# Interface edits to a nanobody against a Mycoplasmatota HTH HARE-type domain-containing protein

Target sequence: MKTMLDLAIEFLSENKDQDYEFDQIFNHVEENLKSSWEANFVSDRNNYEQVRTKKLGELYRLLTVDGSFIRTHEGLWQLNQQKFN

Starting nanobody (VHH): EVQLVESGGGLVQAGGSLRLSCAASGFTSDDKLFYWYRQAPGKEREWVAAILLDDYPIYADSVKGRFTISRDNSKNTVYLQMNSLKPEDTAVYYCNVLSWRSPFDYDDYWGQGTQVTVSS

A model of the two together, with the target as the first chain:
Amino acid sequence: MKTMLDLAIEFLSENKDQDYEFDQIFNHVEENLKSSWEANFVSDRNNYEQVRTKKLGELYRLLTVDGSFIRTHEGLWQLNQQKFN
Amino acid sequence: EVQLVESGGGLVQAGGSLRLSCAASGFTSDDKLFYWYRQAPGKEREWVAAILLDDYPIYADSVKGRFTISRDNSKNTVYLQMNSLKPEDTAVYYCNVLSWRSPFDYDDYWGQGTQVTVSS
């Protein structure tokens, strides 16, 4: 099963010549993981909106702290080409 | 040792404003995400707003343009400025913090809540 990190790298790798809004990356991640999130995290105390919102924050943090990603001064995201082989 | 204390709730007429505070103490990491949730009687708890790393704010559609989340790091406090309040905003408002010790490990903390009541 692919992680959020795997999917973010995959999305940006397929489109290296472009920078993307965070929401575009998140939509790709969500599209691939929604069923897993519904199965594993949705409960009587946490509906899908709450789960999604936490996952959005987790992905944003991951892009911000992980060395594989660069945020441009325009607020868009790209891979750090110097960290990839 | 970790504490989250909400304050600033109260009774206000529709169209009015309130500012909620979430004072955080006892945290050992600066790697925190702050969320506001609310819960009205007989309804599910719903997300309202969050302030992410680099002070990046996000909002639920129902509050966009009316609520503003902000942070004062000198006071270790997060605020929710609520303007143009409506009776449907009536709820207990909760502060929630995700605090990371590593890229994949976090603890989830909740405050006790503060009541907001908006009269018509």
């Amino acid at each position: 099963m692919k992680t959020m990190l795997d999917l973010a790298i995959e999305f940006l790798s397929e489109n290296k010549d472009q920078d993307y809004e965070f929401d575009q990356i998140f939509n790709h991640v969500e599209e691939n993981l929604k069923s897993s999130w519904e199965a594993n995290f949705v409960s009587d105390r946490n509906n899908y909106e709450q789960v999604r919102t936490k996952k959005l924050g987790e992905l944003y943090r991951l892009l911000t702290v992980d060395g594989s990603f660069i945020r441009t001064h325009e607020g868009l995201w790209q891979l750090n080409q110097q960290k990839f082989n | 040792e970790v504490q989250l204390v909400e304050s600033g709730g109260g009774l206000v007429q529709a169209g009015g404003s309130l500012r909620l505070s979430c004072a955080a103490s006892g945290f050992t990491s600066d790697d925190k995400l702050f969320y506001w949730y609310r819960q009205a009687p007989g309804k599910e708890r719903e997300w309202v707003a969050a302030i992410l790393l680099d002070d990046y704010p996000i909002y639920a559609d129902s509050v966009k343009g009316r609520f503003t989340i902000s942070r004062d790091n000198s006071k270790n406090t997060v605020y929710l400025q609520m303007n143009s309040l409506k009776p449907e905003d009536t709820a207990v408002y909760y502060c929630n913090v995700l605090s990371w010790r590593s890229p994949f490990d976090y603890d989830d903390y909740w405050g006790q809540g503060t009541q907001v009541t908006v009269s018509s």

The site is mostly helical. It offers the nonpolar surfaces of target L56 and Y60, exposed backbone at G57, and the charges of K54, E58 and R61. Numbering is sequential along each chain, without an antibody scheme, and residues belong to the nanobody unless marked as the target's.

Every structure and binding outcome here is computed, and none was measured. Each step is compared with the template, the best design up to that point.

## Step 1: D31N/S102Y

This pair is a predicted loss, and the variant cannot be placed reliably. In CDR1, D31 forms a salt bridge with target R61, which neutral asparagine cannot replace. In CDR3, S102 only grazes that arginine, and tyrosine adds considerable bulk. Either edit could be responsible.

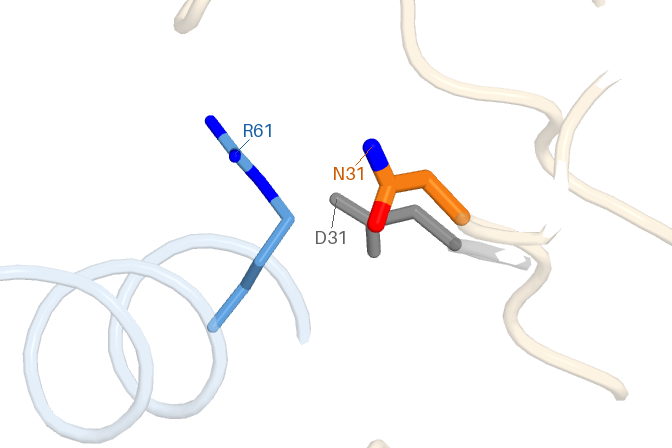
D31N near target R61, with the old side chain gray, the new one orange and target residues blue. Each close-up shows one of several predicted models, with close polar atoms joined by dashes; some don't hold up in repeat predictions, and the text doesn't count them.

## Step 2: Y35N

Y35N is predicted to be harmless, with no clear gain, and is not kept. The CDR1 tyrosine lies against target T53 and K54, whereas asparagine just brushes T53. The pose shifts: L33 and L52 leave target G57, and L53 leaves target R61. A salt bridge from D54 to target R71 and packing of Y56 and I58 against target F22 may compensate.

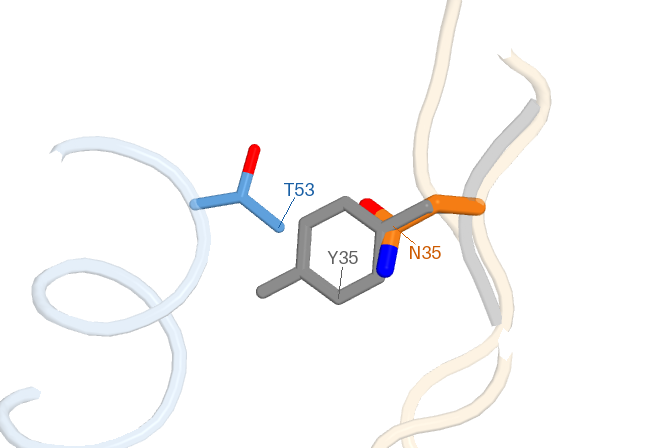
Y35N beside target T53, with the old binder overlaid on the new pose.

## Step 3: L52F

L52F is a predicted gain and becomes the template. In CDR2, leucine covers target G57 and Y60, and phenylalanine also reaches target L56. Glycine leaves room on the helix that a broad, flat ring plausibly fills better. Y35 gains a hydrogen bond to the backbone of target T53, while Y37 leaves target Q50.

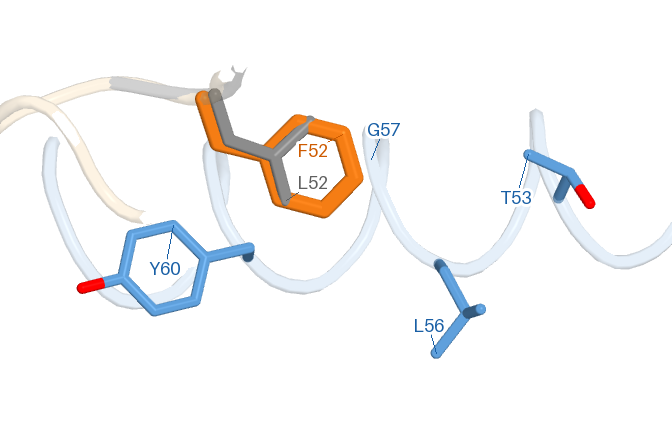
L52F among target T53, L56, G57 and Y60.

## Step 4: L98Q/W100Y/D108Y

These CDR3 edits are expected to hurt badly, leaving no dependable pose. In the template, L98 rests against target K54, W100 spans target E58 and R61, and D108 is marginal to K54. A polar residue at 98, a smaller ring and a lost negative charge could each contribute.

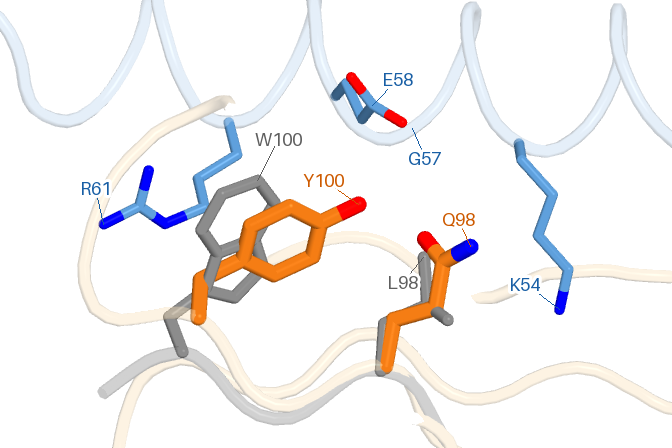
W100Y and L98Q overlaid on the earlier pose, with target K54, G57, E58 and R61.

## Step 5: W100F

With W100F alone, the nanobody is predicted to bind worse. Phenylalanine still meets target E58 and R61, so the contacts do not explain the loss. Tryptophan's larger face may cover those long side chains better in this template.

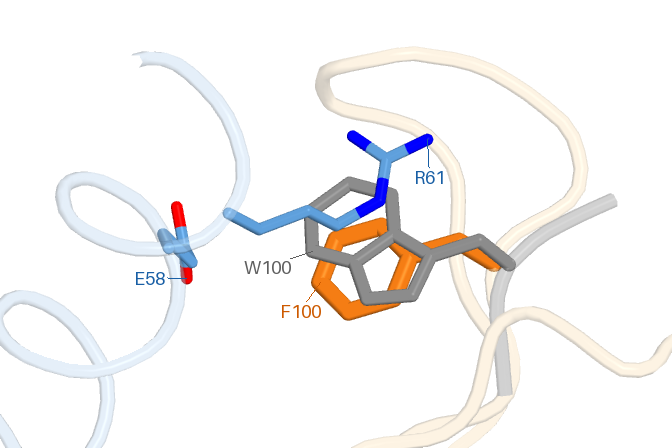
W100F beside target E58 and R61.

## Step 6: F52G/D54R/L98I

The combination is a large predicted loss, with no settled binding mode. Glycine removes the ring covering target L56, G57 and Y60, a likely cost. The other edits reverse a peripheral charge near target T64 and alter the branching of the side chain against target K54.

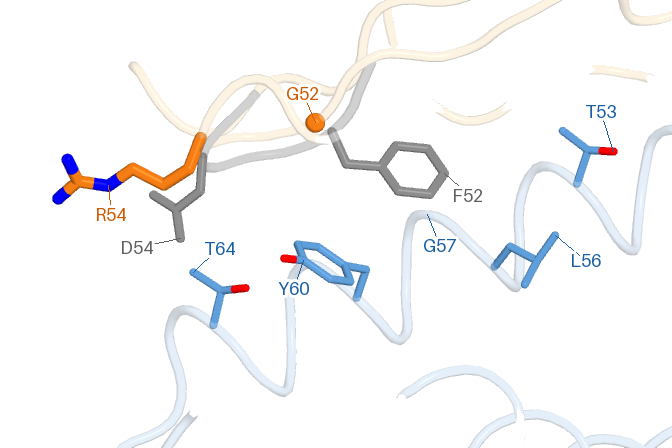
F52G and D54R overlaid on the earlier pose, with target T53, L56, G57, Y60 and T64.

## Step 7: Y35L/F52L/D54E

This variant is predicted to bind far worse, and its placement is uncertain. Leucine at 35 cannot supply tyrosine's hydrogen bond to target T53, and leucine at 52 undoes step 3. D54E merely lengthens a peripheral acid, although its share is unknown.

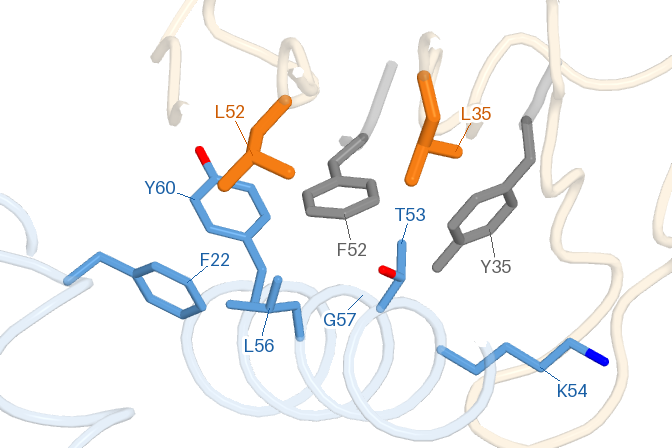
F52L and Y35L with target F22, T53, K54, L56, G57 and Y60.

## Step 8: F52L/P103D

Together these are predicted to be harmful. L52 keeps target G57 and Y60 but loses target L56, which I58 now contacts. In CDR3, D103 exchanges proline's backbone hydrogen bond to target R61 for a salt bridge, and Y106 stops packing against target E58. The new charge pair apparently cannot offset these losses.

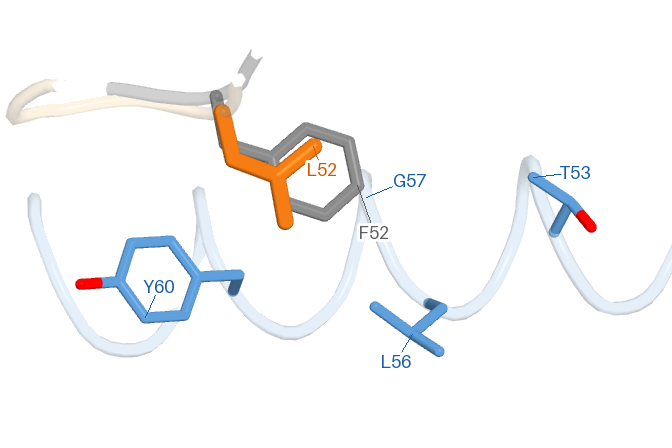
F52L beside target T53, L56, G57 and Y60.

## Step 9: Y35W/F52I

A large predicted loss follows, and no reliable pose emerges. Tryptophan may crowd target T53 where tyrosine fits, while branched isoleucine may cover target G57 less well than a flat ring. The effects cannot be separated.

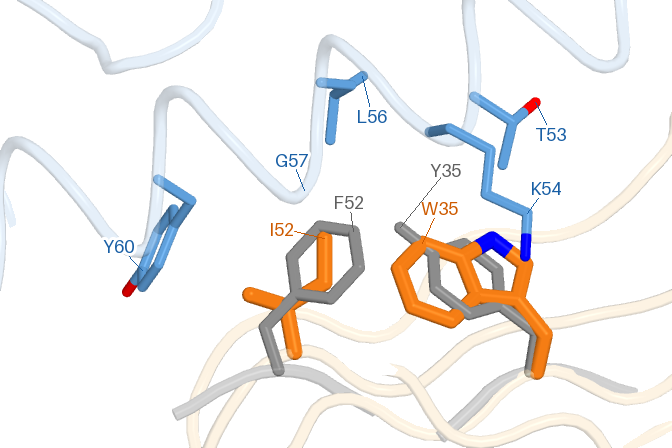
Y35W and F52I with target T53, K54, L56, G57 and Y60.

## Step 10: F52M/L53G/Y56D

These CDR2 edits are predicted to be very harmful, and the complex is poorly defined. Besides replacing F52, they remove the leucine against target R61 and T64 and put an acid in place of the ring against target F22 and Y60. Losing so much nonpolar surface probably matters.

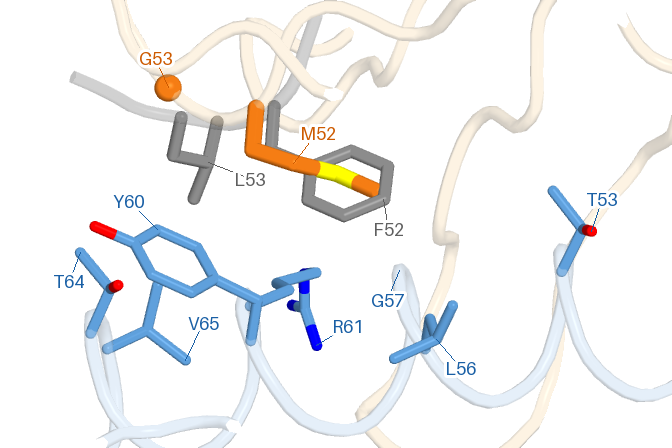
F52M and L53G overlaid on the earlier pose, with target T53, L56, G57, Y60, R61, T64 and V65.

## Step 11: Y35F/F52M

The pair is expected to hurt. F35 stays against target T53 but lacks the hydroxyl for hydrogen bonding. M52 retains only target Y60, and L53 leaves target T64. D54 now touches and hydrogen-bonds to target Y60, apparently without making up the difference.

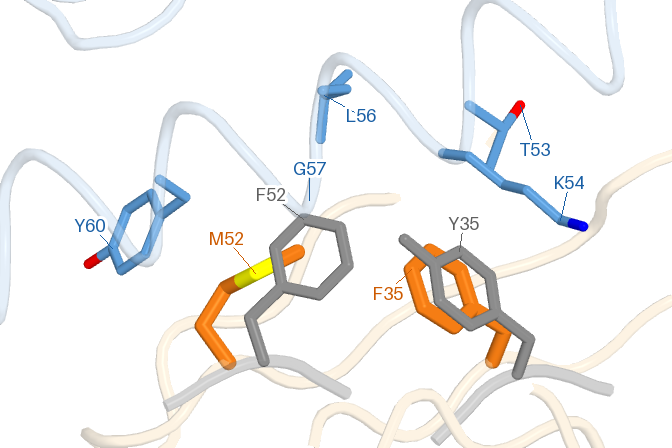
F52M and Y35F with target T53, K54, L56, G57 and Y60.

## Step 12: Y35Q

Y35Q alone is a large predicted loss, with no trustworthy pose. It removes the tyrosine that lies against and hydrogen-bonds to target T53. Since asparagine was tolerated in step 2, with L52 and a shifted pose, the need for the ring may depend on its surroundings.

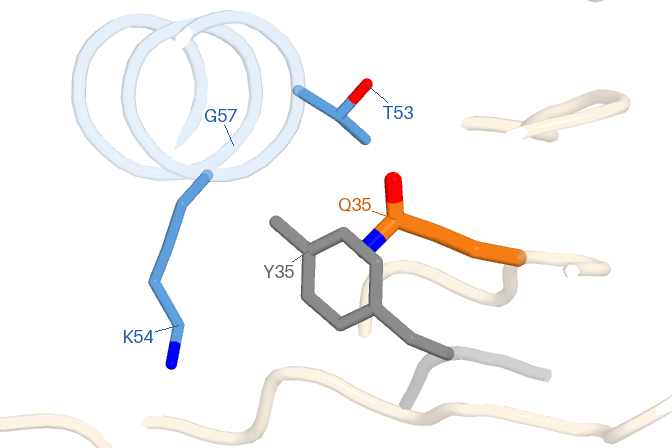
Y35Q near target T53, K54 and G57.

## Step 13: W100Y

Tyrosine here is predicted to be harmful. It keeps target R61 but loses target E58, as does Y106. I58 gains target L56, and S102 gains a backbone hydrogen bond to target R61. As in step 5, a smaller ring seems to suit this template less well.

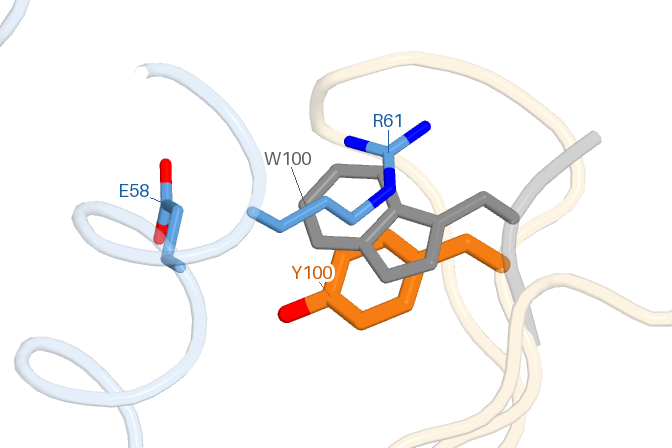
W100Y beside target E58 and R61.

## Step 14: F52L/I58S

This design is predicted to bind worse. L52 retains only target Y60, and position 58 in CDR2 skims target L56 both before and after. New contacts of W47 with target E49 and L53 with target Y60 do not compensate. Given step 3, losing the ring is the likelier cause.

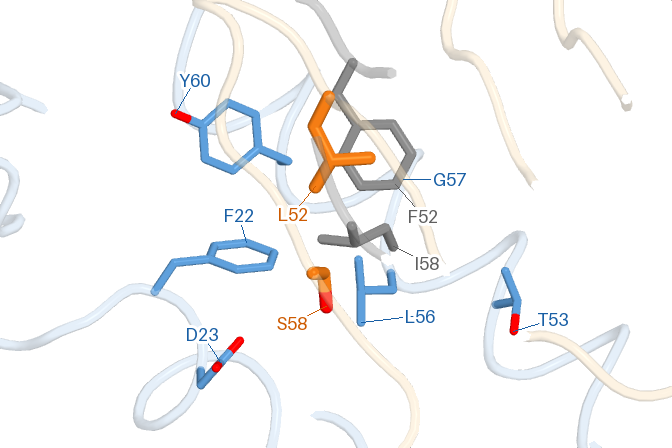
F52L and I58S with target F22, D23, T53, L56, G57 and Y60.

## Step 15: S102R

S102R is predicted to be about neutral and is not kept. Serine only grazes target R61, and arginine finds no lasting partner, suggesting that this side chain contributes little. I58 gains target L56, while Y106 loses its hydrogen bond to target E58.

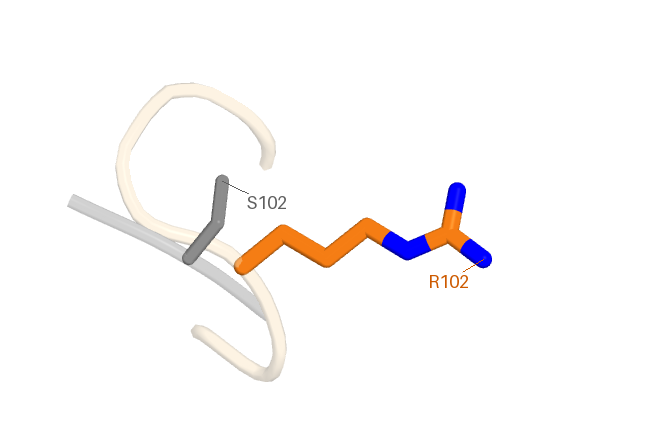
S102R, with no target residue close enough to be drawn.

## Step 16: L33I/Y56E/Y106N

The three edits are expected to hurt severely, and the pose is unresolved. They reshape the CDR1 side chain against target G57, replace the ring against target F22 and Y60 with an acid, and remove the CDR3 tyrosine bonded to target E58. Step 10 also made position 56 acidic, but neither step isolates that edit.

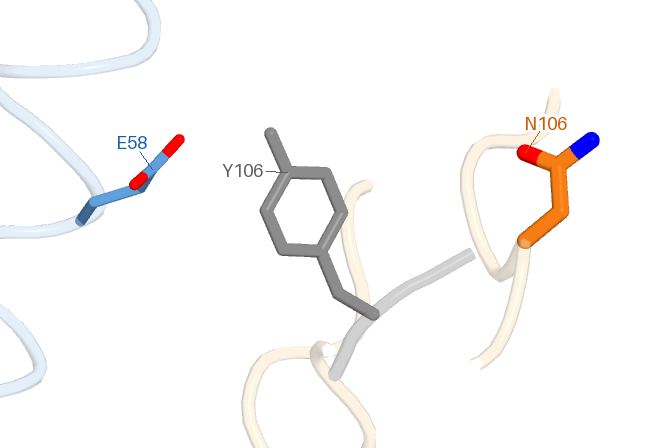
Y106N overlaid on the earlier pose, with target E58.

## Step 17: L33E/W100F/P103D

This set is predicted to be helpful and becomes the template. Position 33 trades contact with target G57 for packing and a salt bridge with target R61. F100 keeps R61 but loses target E58. D103 preserves the backbone hydrogen bond to R61 and adds contact with target V65.

In the framework, Y37 regains target Q50, and R45 and W47 form backbone hydrogen bonds with target N47 and E49, respectively. D31's packing against R61 and the hydrogen bonds of Y35 and Y106 disappear. The new salt bridge is a plausible source of the gain, but it is not isolated, and W100F alone was a predicted loss.

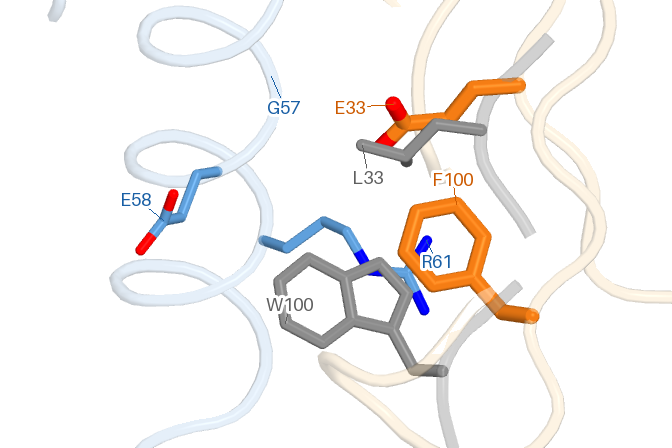
L33E and W100F with target G57, E58 and R61.

## Step 18: L53I/I58M

These CDR2 edits give a predicted gain and are kept. I53 retains leucine's contacts with target Y60 and T64 and adds target R61. M58, like isoleucine, rests against target L56. Both stay nonpolar and may fit more closely, but neither can be credited alone.

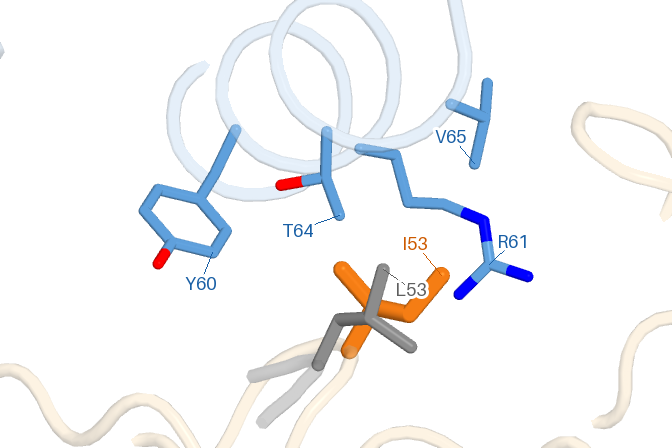
L53I among target Y60, R61, T64 and V65.

## The design carrying L33E/L52F/L53I/I58M/W100F/P103D

The step 18 design is the best overall. It has a confidently modelled interface and is predicted to bind far better than the starting nanobody.

Final sequence: EVQLVESGGGLVQAGGSLRLSCAASGFTSDDKEFYWYRQAPGKEREWVAAIFIDDYPMYADSVKGRFTISRDNSKNTVYLQMNSLKPEDTAVYYCNVLSFRSDFDYDDYWGQGTQVTVSS

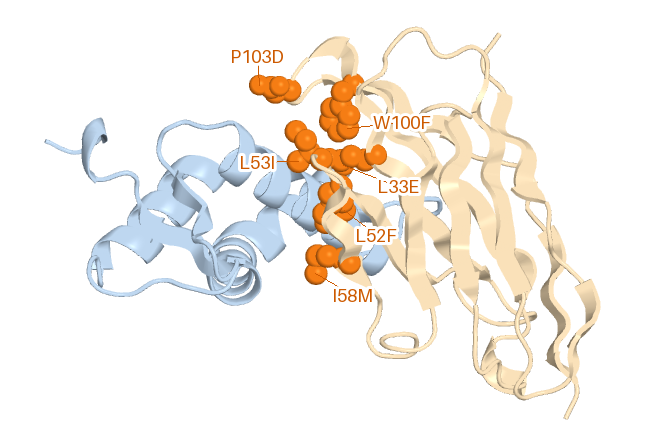
The final complex, with the target pale blue, the nanobody pale orange and side chains that differ from the start as orange spheres.

## What the predictions favor

The predictions favor a nonpolar CDR2 over target L56, G57 and Y60. Phenylalanine at 52 has the clearest support, flanked by I53, Y56 and M58.

Around target R61, they favor acids combined with nonpolar cover. D31 and E33 form salt bridges, F100 lies alongside, and D103 bonds through its backbone. F104 extends across target E58, R61, L62 and V65.

Y35 and L98 cover the region of target T53 and K54, while Y37 and N96 hydrogen-bond to K54. Framework residues E44, R45 and W47 engage target N47, E49 and T53. Several of these positions were never edited, so their support comes from the model alone.

The predictions disfavor replacing F52 with a nonaromatic residue, replacing Y35 once F52 is present, and shrinking W100 without accompanying edits. Acids at 56 also appear unfavorable, although they occur only in combinations.